# Designing a minibinder against an ASCH domain protein

A methionine sits in a loop on the surface of the target, an ASCH domain-containing protein from Alphaproteobacteria. It shares the site with several strands and a run of three arginines.

Target sequence: MVAYSFTPRFEVPILEGRKTRTIRAIGRRRHARPGEELQLYVGMQTSACRLLARRSCSSVVPVRLVFGTAGLAELFEVDGAPIAPAAMEAFARADGFEDTGDMARFWFATHAKRGTAVVDFAGLMVSWA

Starting binder, 79 residues: EDEYFEFEDEEEEEAAVALFEIMDEFGYDVHDPEVYARVKKDAKVRSKLLKLLDEDEDEEELNKLIDRIIERYAKLFRQ

Modelled complex:
Amino acid sequence: MVAYSFTPRFEVPILEGRKTRTIRAIGRRRHARPGEELQLYVGMQTSACRLLARRSCSSVVPVRLVFGTAGLAELFEVDGAPIAPAAMEAFARADGFEDTGDMARFWFATHAKRGTAVVDFAGLMVSWA
Amino acid sequence: EDEYFEFEDEEEEEAAVALFEIMDEFGYDVHDPEVYARVKKDAKVRSKLLKLLDEDEDEEELNKLIDRIIERYAKLFRQ
């Protein structure tokens, strides 16, 4: 089994079944494999920590997200293939965001370094639906 | 906080995640501050944590990390 932590904003999207995956950096920690149980927590490093749900991992694929300085979603690649620009809004909503602008603001707030004009993120998309 | 919830470093994240996974496996309630004293002394829990966190590392340093994470969560949930 593998535990994942989320901010409170994703609680409702997860429980309603709208958010069905999480995008994580590749690093030292182990990520789930298809068929493993996922423990989905809110605020695992906070006093408000709680277990939202247990889900079954359905897939794990590489992902790349590129956002520009103006908060524009420039490129989403899933499993090595870019998705069509017309599909980017649906991709953002399936990740629990209102739209690609909301997603871009989130990614810039968490990943932009001082003096950085672009967020170019590579990681894993861990899905449970 | 967000989908890319980052710990201060990768070792801290790995240890915290492993602690929650193993505590759940052994039936400990991770939200109960009172269980962490027992968890700290539970040889079966600690043995599994050491194996999960990488046997190539210095066991003494891993045990210090485990102690810090357990104490951090005990203190956090007592608030």
């Amino acid at each position: 089994m593998v535990a994942y932590s989320f901010t409170p904003r994703f609680e409702v999207p997860i429980l309603e079944g709208r958010k069905t995956r999480t995008i994580r950096a590749i690093g030292r920690r182990r990520h789930a494999r298809p068929g493993e149980e996922l423990q989905l927590y809110v605020g695992m490093q906070t006093s408000a920590c709680r277990l939202l749900a247990r889900r079954s991992c359905s897939s794990v694929v590489p992902v790349r997200l590129v956002f520009g300085t103006a908060g524009l979603a420039e490129l989403f690649e899933v499993d090595g293939a870019p998705i069509a620009p017309a599909a980017m809004e649906a991709f953002a909503r399936a990740d629990g965001f209102e739209d690609t602008g909301d997603m871009a603001r989130f990614w810039f707030a968490t990943h932009a370094k001082r003096g950085t004009a672009v967020v170019d993120f590579a990681g894993l998309m861990v899905s449970w639906a | 906080e967000d989908e890319y919830f980052e710990f201060e470093d990768e070792e801290e994240e790995e240890a915290a995640v492993a602690l929650f996974e193993i505590m759940d496996e052994f039936g400990y309630d991770v939200h109960d501050p009172e269980v962490y004293a027992r968890v700290k002394k539970d040889a079966k829990v600690r043995s599994k944590l050491l194996k999960l966190l990488d046997e190539d590392e210095d066991e003494e340093e891993l045990n210090k990390l485990i102690d810090r994470i357990i104490e951090r969560y005990a203190k956090l949930f007592r608030q």

All structures and binding outcomes here are computed, and none has been measured. Each mutant is made from, and compared with, the best design so far, called the incumbent.

1. What does Glu13Asp + Glu14Trp do, given that these first-helix glutamates form salt bridges with target Arg29 and Arg28, respectively? Predicted affinity falls sharply, and the binder has no reliable placement. Shortening one acid and removing the other probably weakens the pairing with the arginines, though the effects cannot be separated.

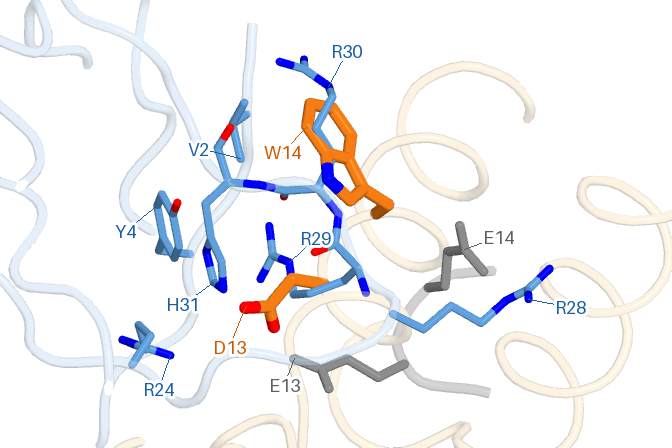
Glu13Asp + Glu14Trp is overlaid on the earlier pose near target Arg28 and Arg29, with old side chains gray, new ones orange and target residues blue. Dashes in these pictures mark polar contacts in a single prediction; the discussion ignores those that don't recur across predictions.

2. How does Glu1Gln + Phe77Leu fare, when Glu1 has no lasting contact and Phe77, in the fourth helix, rests against target Cys49? It ranks far worse, with an uncertain binding geometry. Loss of the aromatic ring is the likelier cause, but neither change is tested alone.

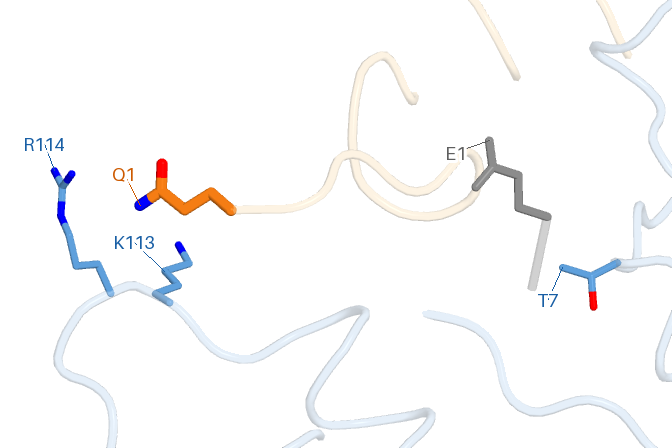
Glu1Gln is overlaid on the earlier pose near target Thr7, Lys113 and Arg114.

3. In the first helix, Phe20 lies against target Tyr41, Met44 and Cys49, while Glu21 touches target Met1 and Val2 and hydrogen-bonds to the Ala3 backbone. What follows from Phe20Lys + Glu21Asp? Predicted binding is much weaker, and no clear pose emerges. Lysine plausibly suits the nonpolar patch poorly, and aspartate may not reach the backbone.

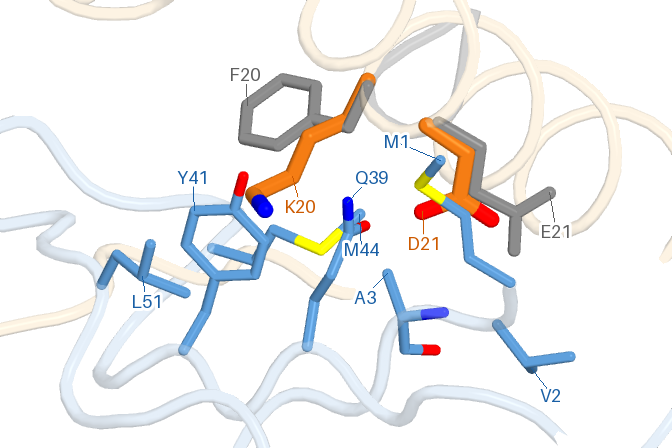
Phe20Lys + Glu21Asp is overlaid on the earlier pose near target Ala3, Tyr41 and Met44.

4. What about Glu12Gln + Glu21Asp, which shortens the same backbone partner while altering a glutamate with no stable contact? The calculation strongly disfavors it and cannot place it reliably. Since Phe20 is intact, suspicion falls on the shorter reach at position 21.

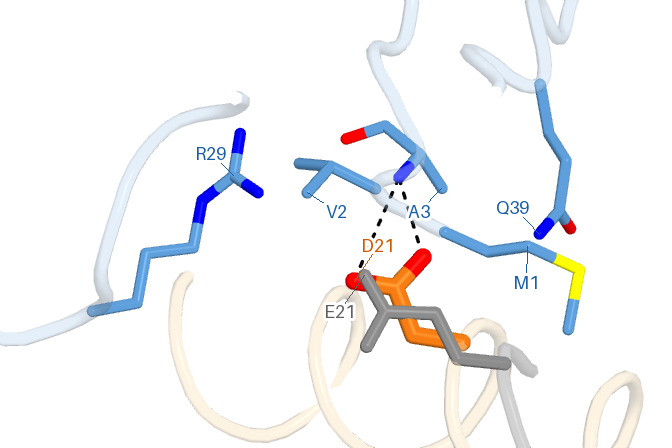
Glu21Asp is shown with target Met1, Val2 and Ala3.

5. Glu12 has no regular partner, and Ala16, on the same helix, only grazes target Met44. How does Glu12Tyr + Ala16Trp compare? It is predicted to bind far more weakly, without a settled pose. Tryptophan may be too bulky beside Met44, although the tyrosine could contribute.

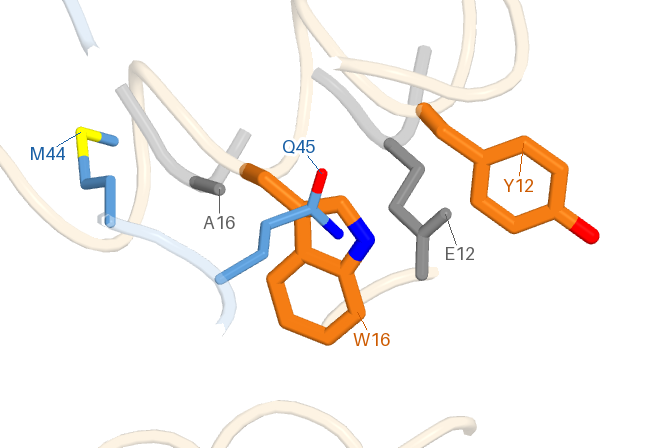
Glu12Tyr + Ala16Trp is overlaid on the earlier pose near target Met44 and Gln45.

6. What happens when Glu57Phe replaces a loop residue that forms a salt bridge with target Arg28? Predicted affinity falls, and the placement becomes uncertain. In this version of the loop, a ring apparently cannot make up for the lost charge pair.

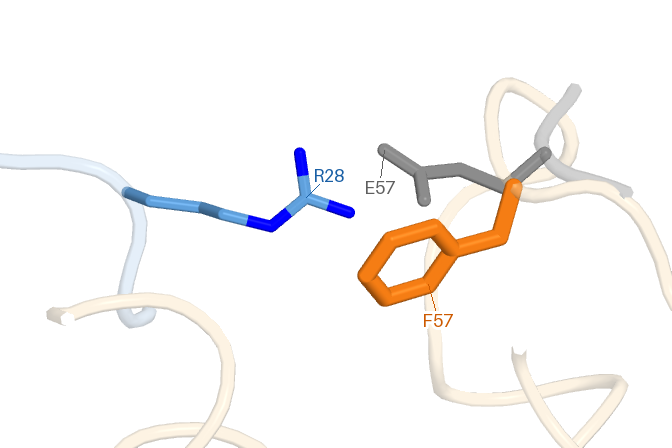
Glu57Phe is overlaid on the earlier pose beside target Arg28.

7. How does Glu21Gln affect a side chain that meets target Met1, Val2 and Ala3? Predicted affinity rises, and this mutant becomes the incumbent. Gln21 hydrogen-bonds to target Arg29 and to the backbones of Met1 and Ala3, probably helped by an amide that both donates and accepts hydrogen bonds. The pose also shifts: binder Glu3 and Phe5 pair backbone to backbone with target Ser47 and Gln45, and Glu14 replaces Glu13 in the salt bridge to target Arg29.

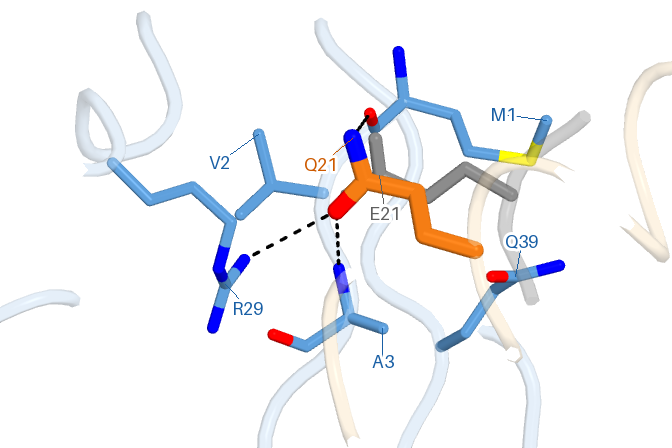
Glu21Gln is shown with target Met1, Val2, Ala3 and Arg29.

8. What does Gln21Leu do at that hydrogen-bonded position? The mutant ranks far worse and lacks a dependable pose. Leucine is similar in size but has no polar group, suggesting that filling the space is not enough.

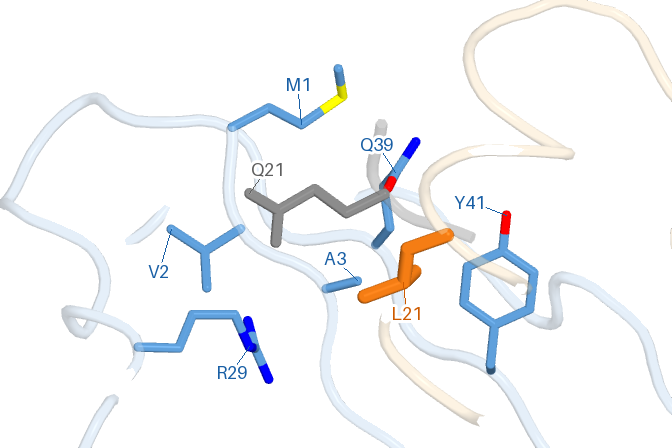
Gln21Leu is overlaid on the earlier pose near target Met1, Val2 and Ala3.

9. Where does Asp2Val + Phe20His rank, changing a loop residue without a steady partner and the ring against target Tyr41, Met44 and Cys49? It ranks worse. Val2 brushes target Thr46 and Ser47, His20 loses Tyr41, and Gln21 loses its hydrogen bond to target Ala3. The smaller, more polar ring probably covers the patch less well.

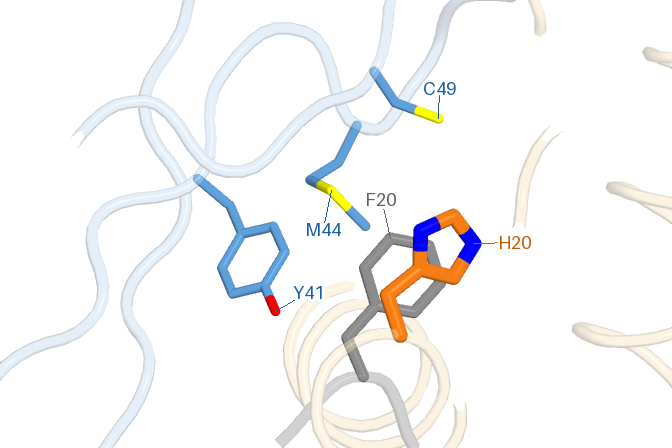
Phe20His is shown with target Tyr41, Met44 and Cys49.

10. And Phe20His alone, on that same patch? Predicted binding is much weaker. His20 retains only target Met44, which supports the inference that this surface prefers a larger, nonpolar ring.

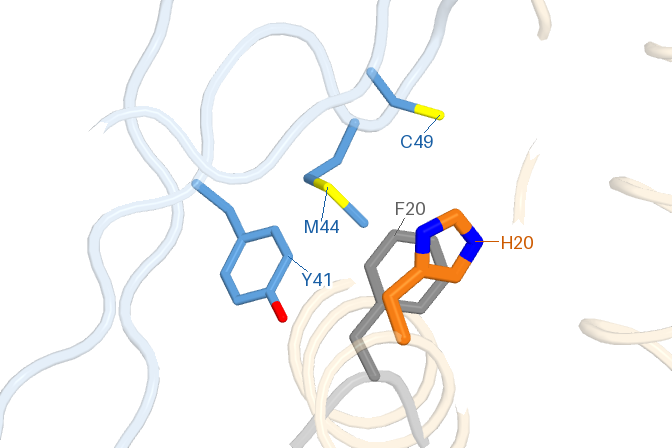
Target Tyr41, Met44 and Cys49 are drawn around Phe20His.

11. Glu14 now forms a salt bridge with target Arg29, so what comes of Glu14Asp? It is strongly disfavored by the calculation, with no trustworthy pose. The charge is unchanged, so reach may be the problem, at least in this incumbent.

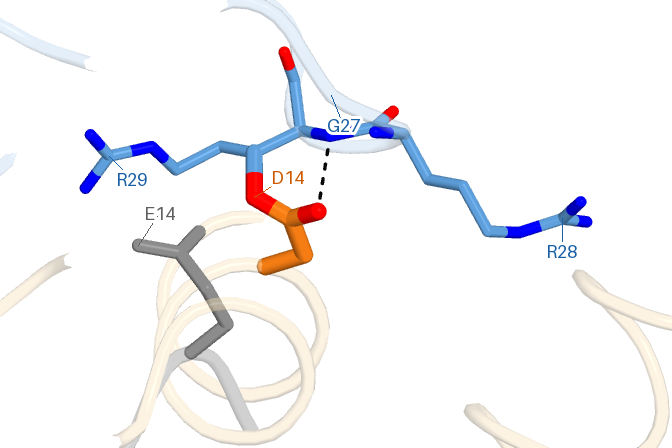
Glu14Asp is shown with target Gly27, Arg28 and Arg29.

12. What results from Glu11Asp + Phe20His, which alters a first-helix acid paired with target Arg28 along with the ring on the nonpolar patch? Predicted affinity falls. Asp11 keeps the salt bridge, while His20 again misses target Tyr41, the likely cost. The contacts do not clearly explain why histidine fares worse alone.

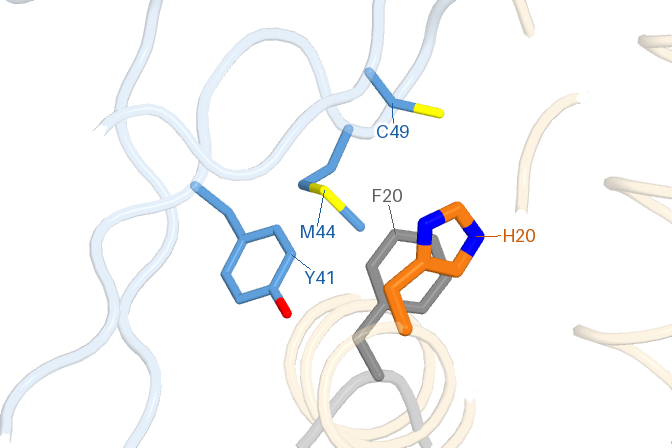
Phe20His appears beside target Tyr41, Met44 and Cys49.

13. In the binder's loops, Tyr4 touches target Thr46, and Leu53 makes a backbone hydrogen bond to target Arg28. What does Tyr4Ser + Leu53Phe bring? It is predicted to bind more tightly, and both changes are kept. Ser4 still touches Thr46, and Phe53 lies against target Arg28 and Arg29. Binder Phe7, Glu13 and Val17 gain contacts with target Met44, Ser5 and Tyr4, respectively. Aromatic rings pack well against arginine, which may help, but either change could be responsible.

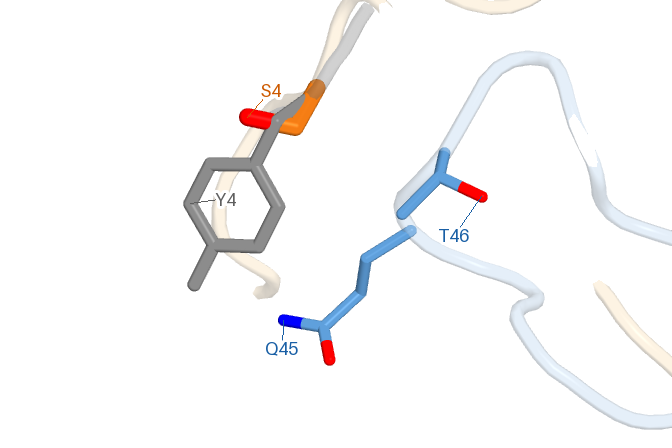
Tyr4Ser is shown with target Gln45 and Thr46.

14. How does Glu14Asp + Asp24Tyr fare, when Glu14 pairs with target Arg29 and Asp24, further along the helix, bonds to target Gln39 and Arg54? Predicted affinity falls steeply, leaving the pose unresolved. Tyrosine removes a charge suited to Arg54, but Glu14Asp has already been costly alone, so the tyrosine's share is unclear.

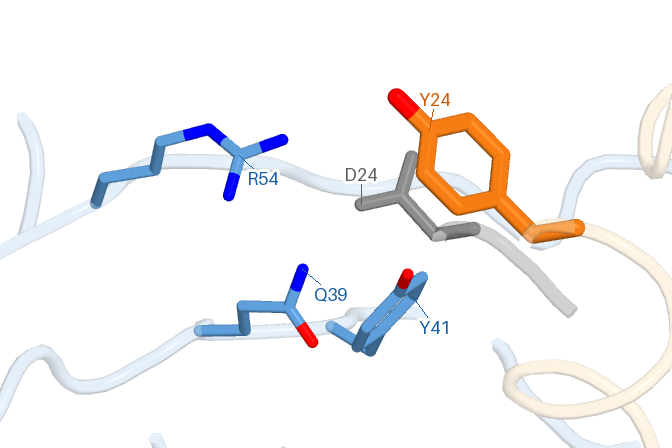
Asp24Tyr is overlaid on the earlier pose near target Gln39, Tyr41 and Arg54.

15. Val17, in the first helix, nestles against target Ala3, Tyr4, Ser5 and Tyr41, while Gln21 bonds to the nearby target backbone. What is the effect of Val17Glu + Gln21Glu? Predicted binding is far weaker. Both new acids form salt bridges with target Arg29, and Glu17 also reaches target Arg24, but position 21 loses its backbone hydrogen bonds and Glu14 its salt bridge. Crowding and partly burying these charges probably costs more than the new pairs return.

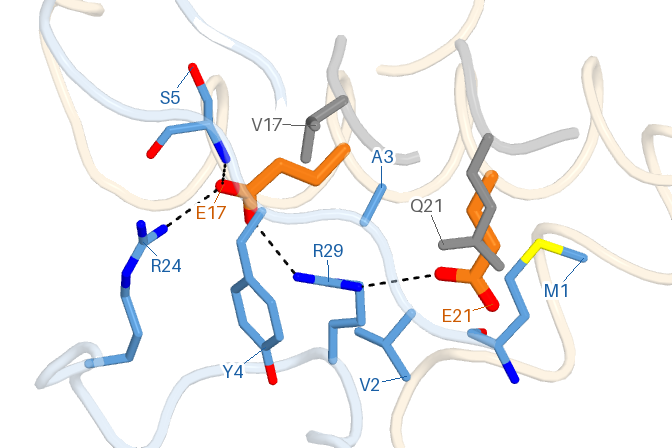
Val17Glu + Gln21Glu is shown with target Met1 through Ser5, Arg24 and Arg29.

16. What about Ser4Gly + Glu11Arg, where the serine touches target Thr46 and the glutamate pairs with target Arg28? It ranks far worse. The binder adopts a different pose, with Gly4 grazing target His111 and Arg11 finding no stable partner. Repulsion from Arg28 and a more flexible loop are both plausible causes.

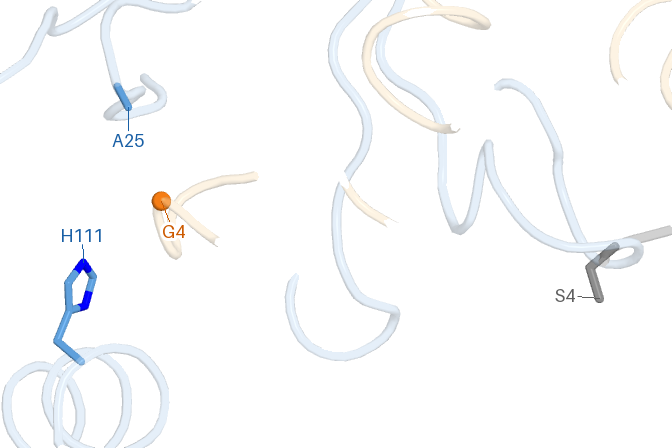
Ser4Gly is shown near target Ala25 and His111, with the old binder overlaid on the new pose.

17. How does Glu55Pro + Glu57Phe compare, in a loop where Glu55 has no lasting contact and Glu57 pairs with target Arg28? The calculation favors it, making it the incumbent. Phe57 lies against Arg28 as Phe53 gives up that contact, while Pro55 has no steady partner. Glu57Phe alone was disfavored earlier, so proline's stiffness or the presence of Phe53 may change how the loop presents the ring.

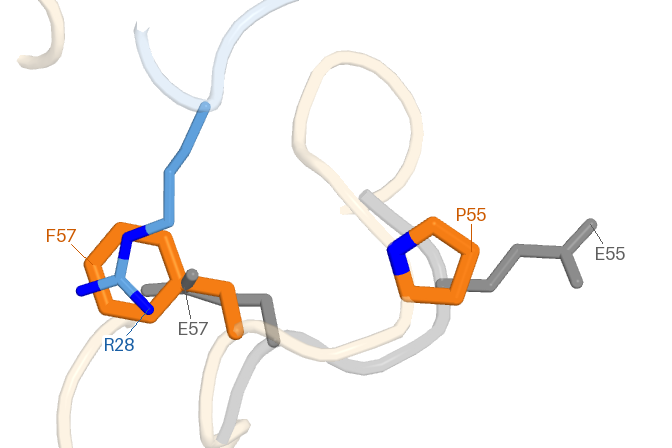
Glu55Pro + Glu57Phe is shown with target Arg28.

18. Asp2 still lacks a regular partner, and Glu14 still pairs with target Arg29. What does Asp2Val + Glu14Asp do? Predicted binding is stronger, and both changes are carried forward. Val2 touches target Thr46, and Asp14 both lies against Arg29 and keeps the salt bridge. Binder Leu52 gains contact with Arg29, and Glu61 pairs with target Arg28. The remodelled loop may now accommodate the shorter acid, or valine may outweigh its cost.

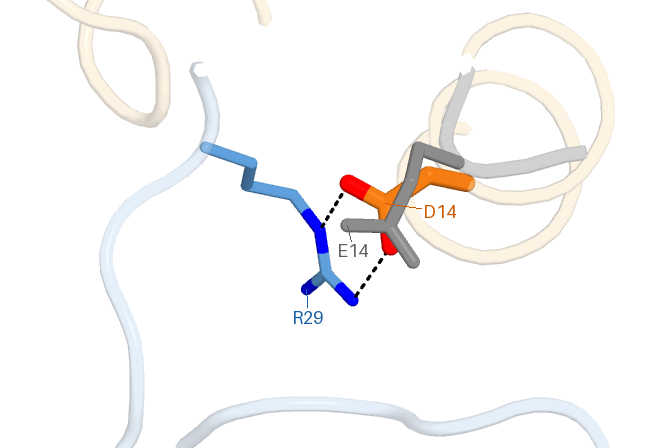
Glu14Asp is shown beside target Arg29.

The best design is mutant 18, which ranks far better than the start and carries Asp2Val + Tyr4Ser + Glu14Asp + Glu21Gln + Leu53Phe + Glu55Pro + Glu57Phe.

Final sequence: EVESFEFEDEEEEDAAVALFQIMDEFGYDVHDPEVYARVKKDAKVRSKLLKLFDPDFDEEELNKLIDRIIERYAKLFRQ

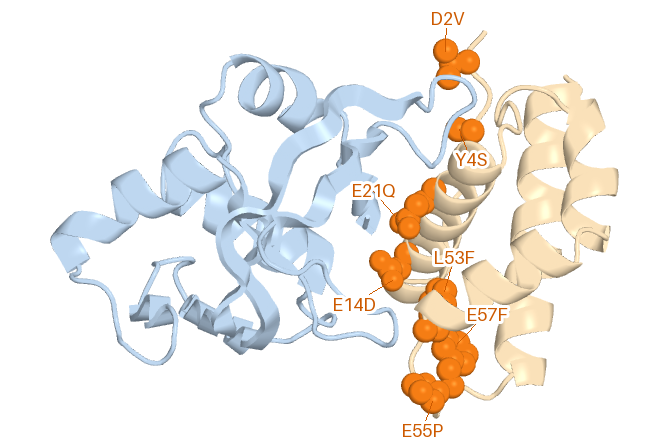
The final complex has the target in pale blue and the binder in pale orange, with side chains that differ from the start as orange spheres.

The predictions favor an interface built on the binder's first helix. The clearest preferences are phenylalanine at 20, against target Tyr41, Met44 and Cys49, and glutamine at 21, bonded to the backbone of target Met1 and Ala3. Less directly, they support a small nonpolar residue at 17 and acids at 11, 14 and 24, facing target Arg28, Arg29 and Arg54.

Around that core, the favored design pairs its N-terminal backbone with target Gln45 and Ser47, and sets Tyr73, Leu76 and Phe77 against the same target loop. Its rings at 53 and 57, with proline at 55 between them, meet target Arg29 and Arg28.

The calculation disfavors histidine at 20 and leucine or an acid at 21. Mutants with lysine at 20, arginine at 11, glutamate at 17, a bulky ring at 14, 16 or 24, or leucine at 77 also rank poorly, though each carries a second change. Context matters too: Glu14Asp and Glu57Phe each lower predicted affinity alone in an earlier design, yet both belong to the most favored one.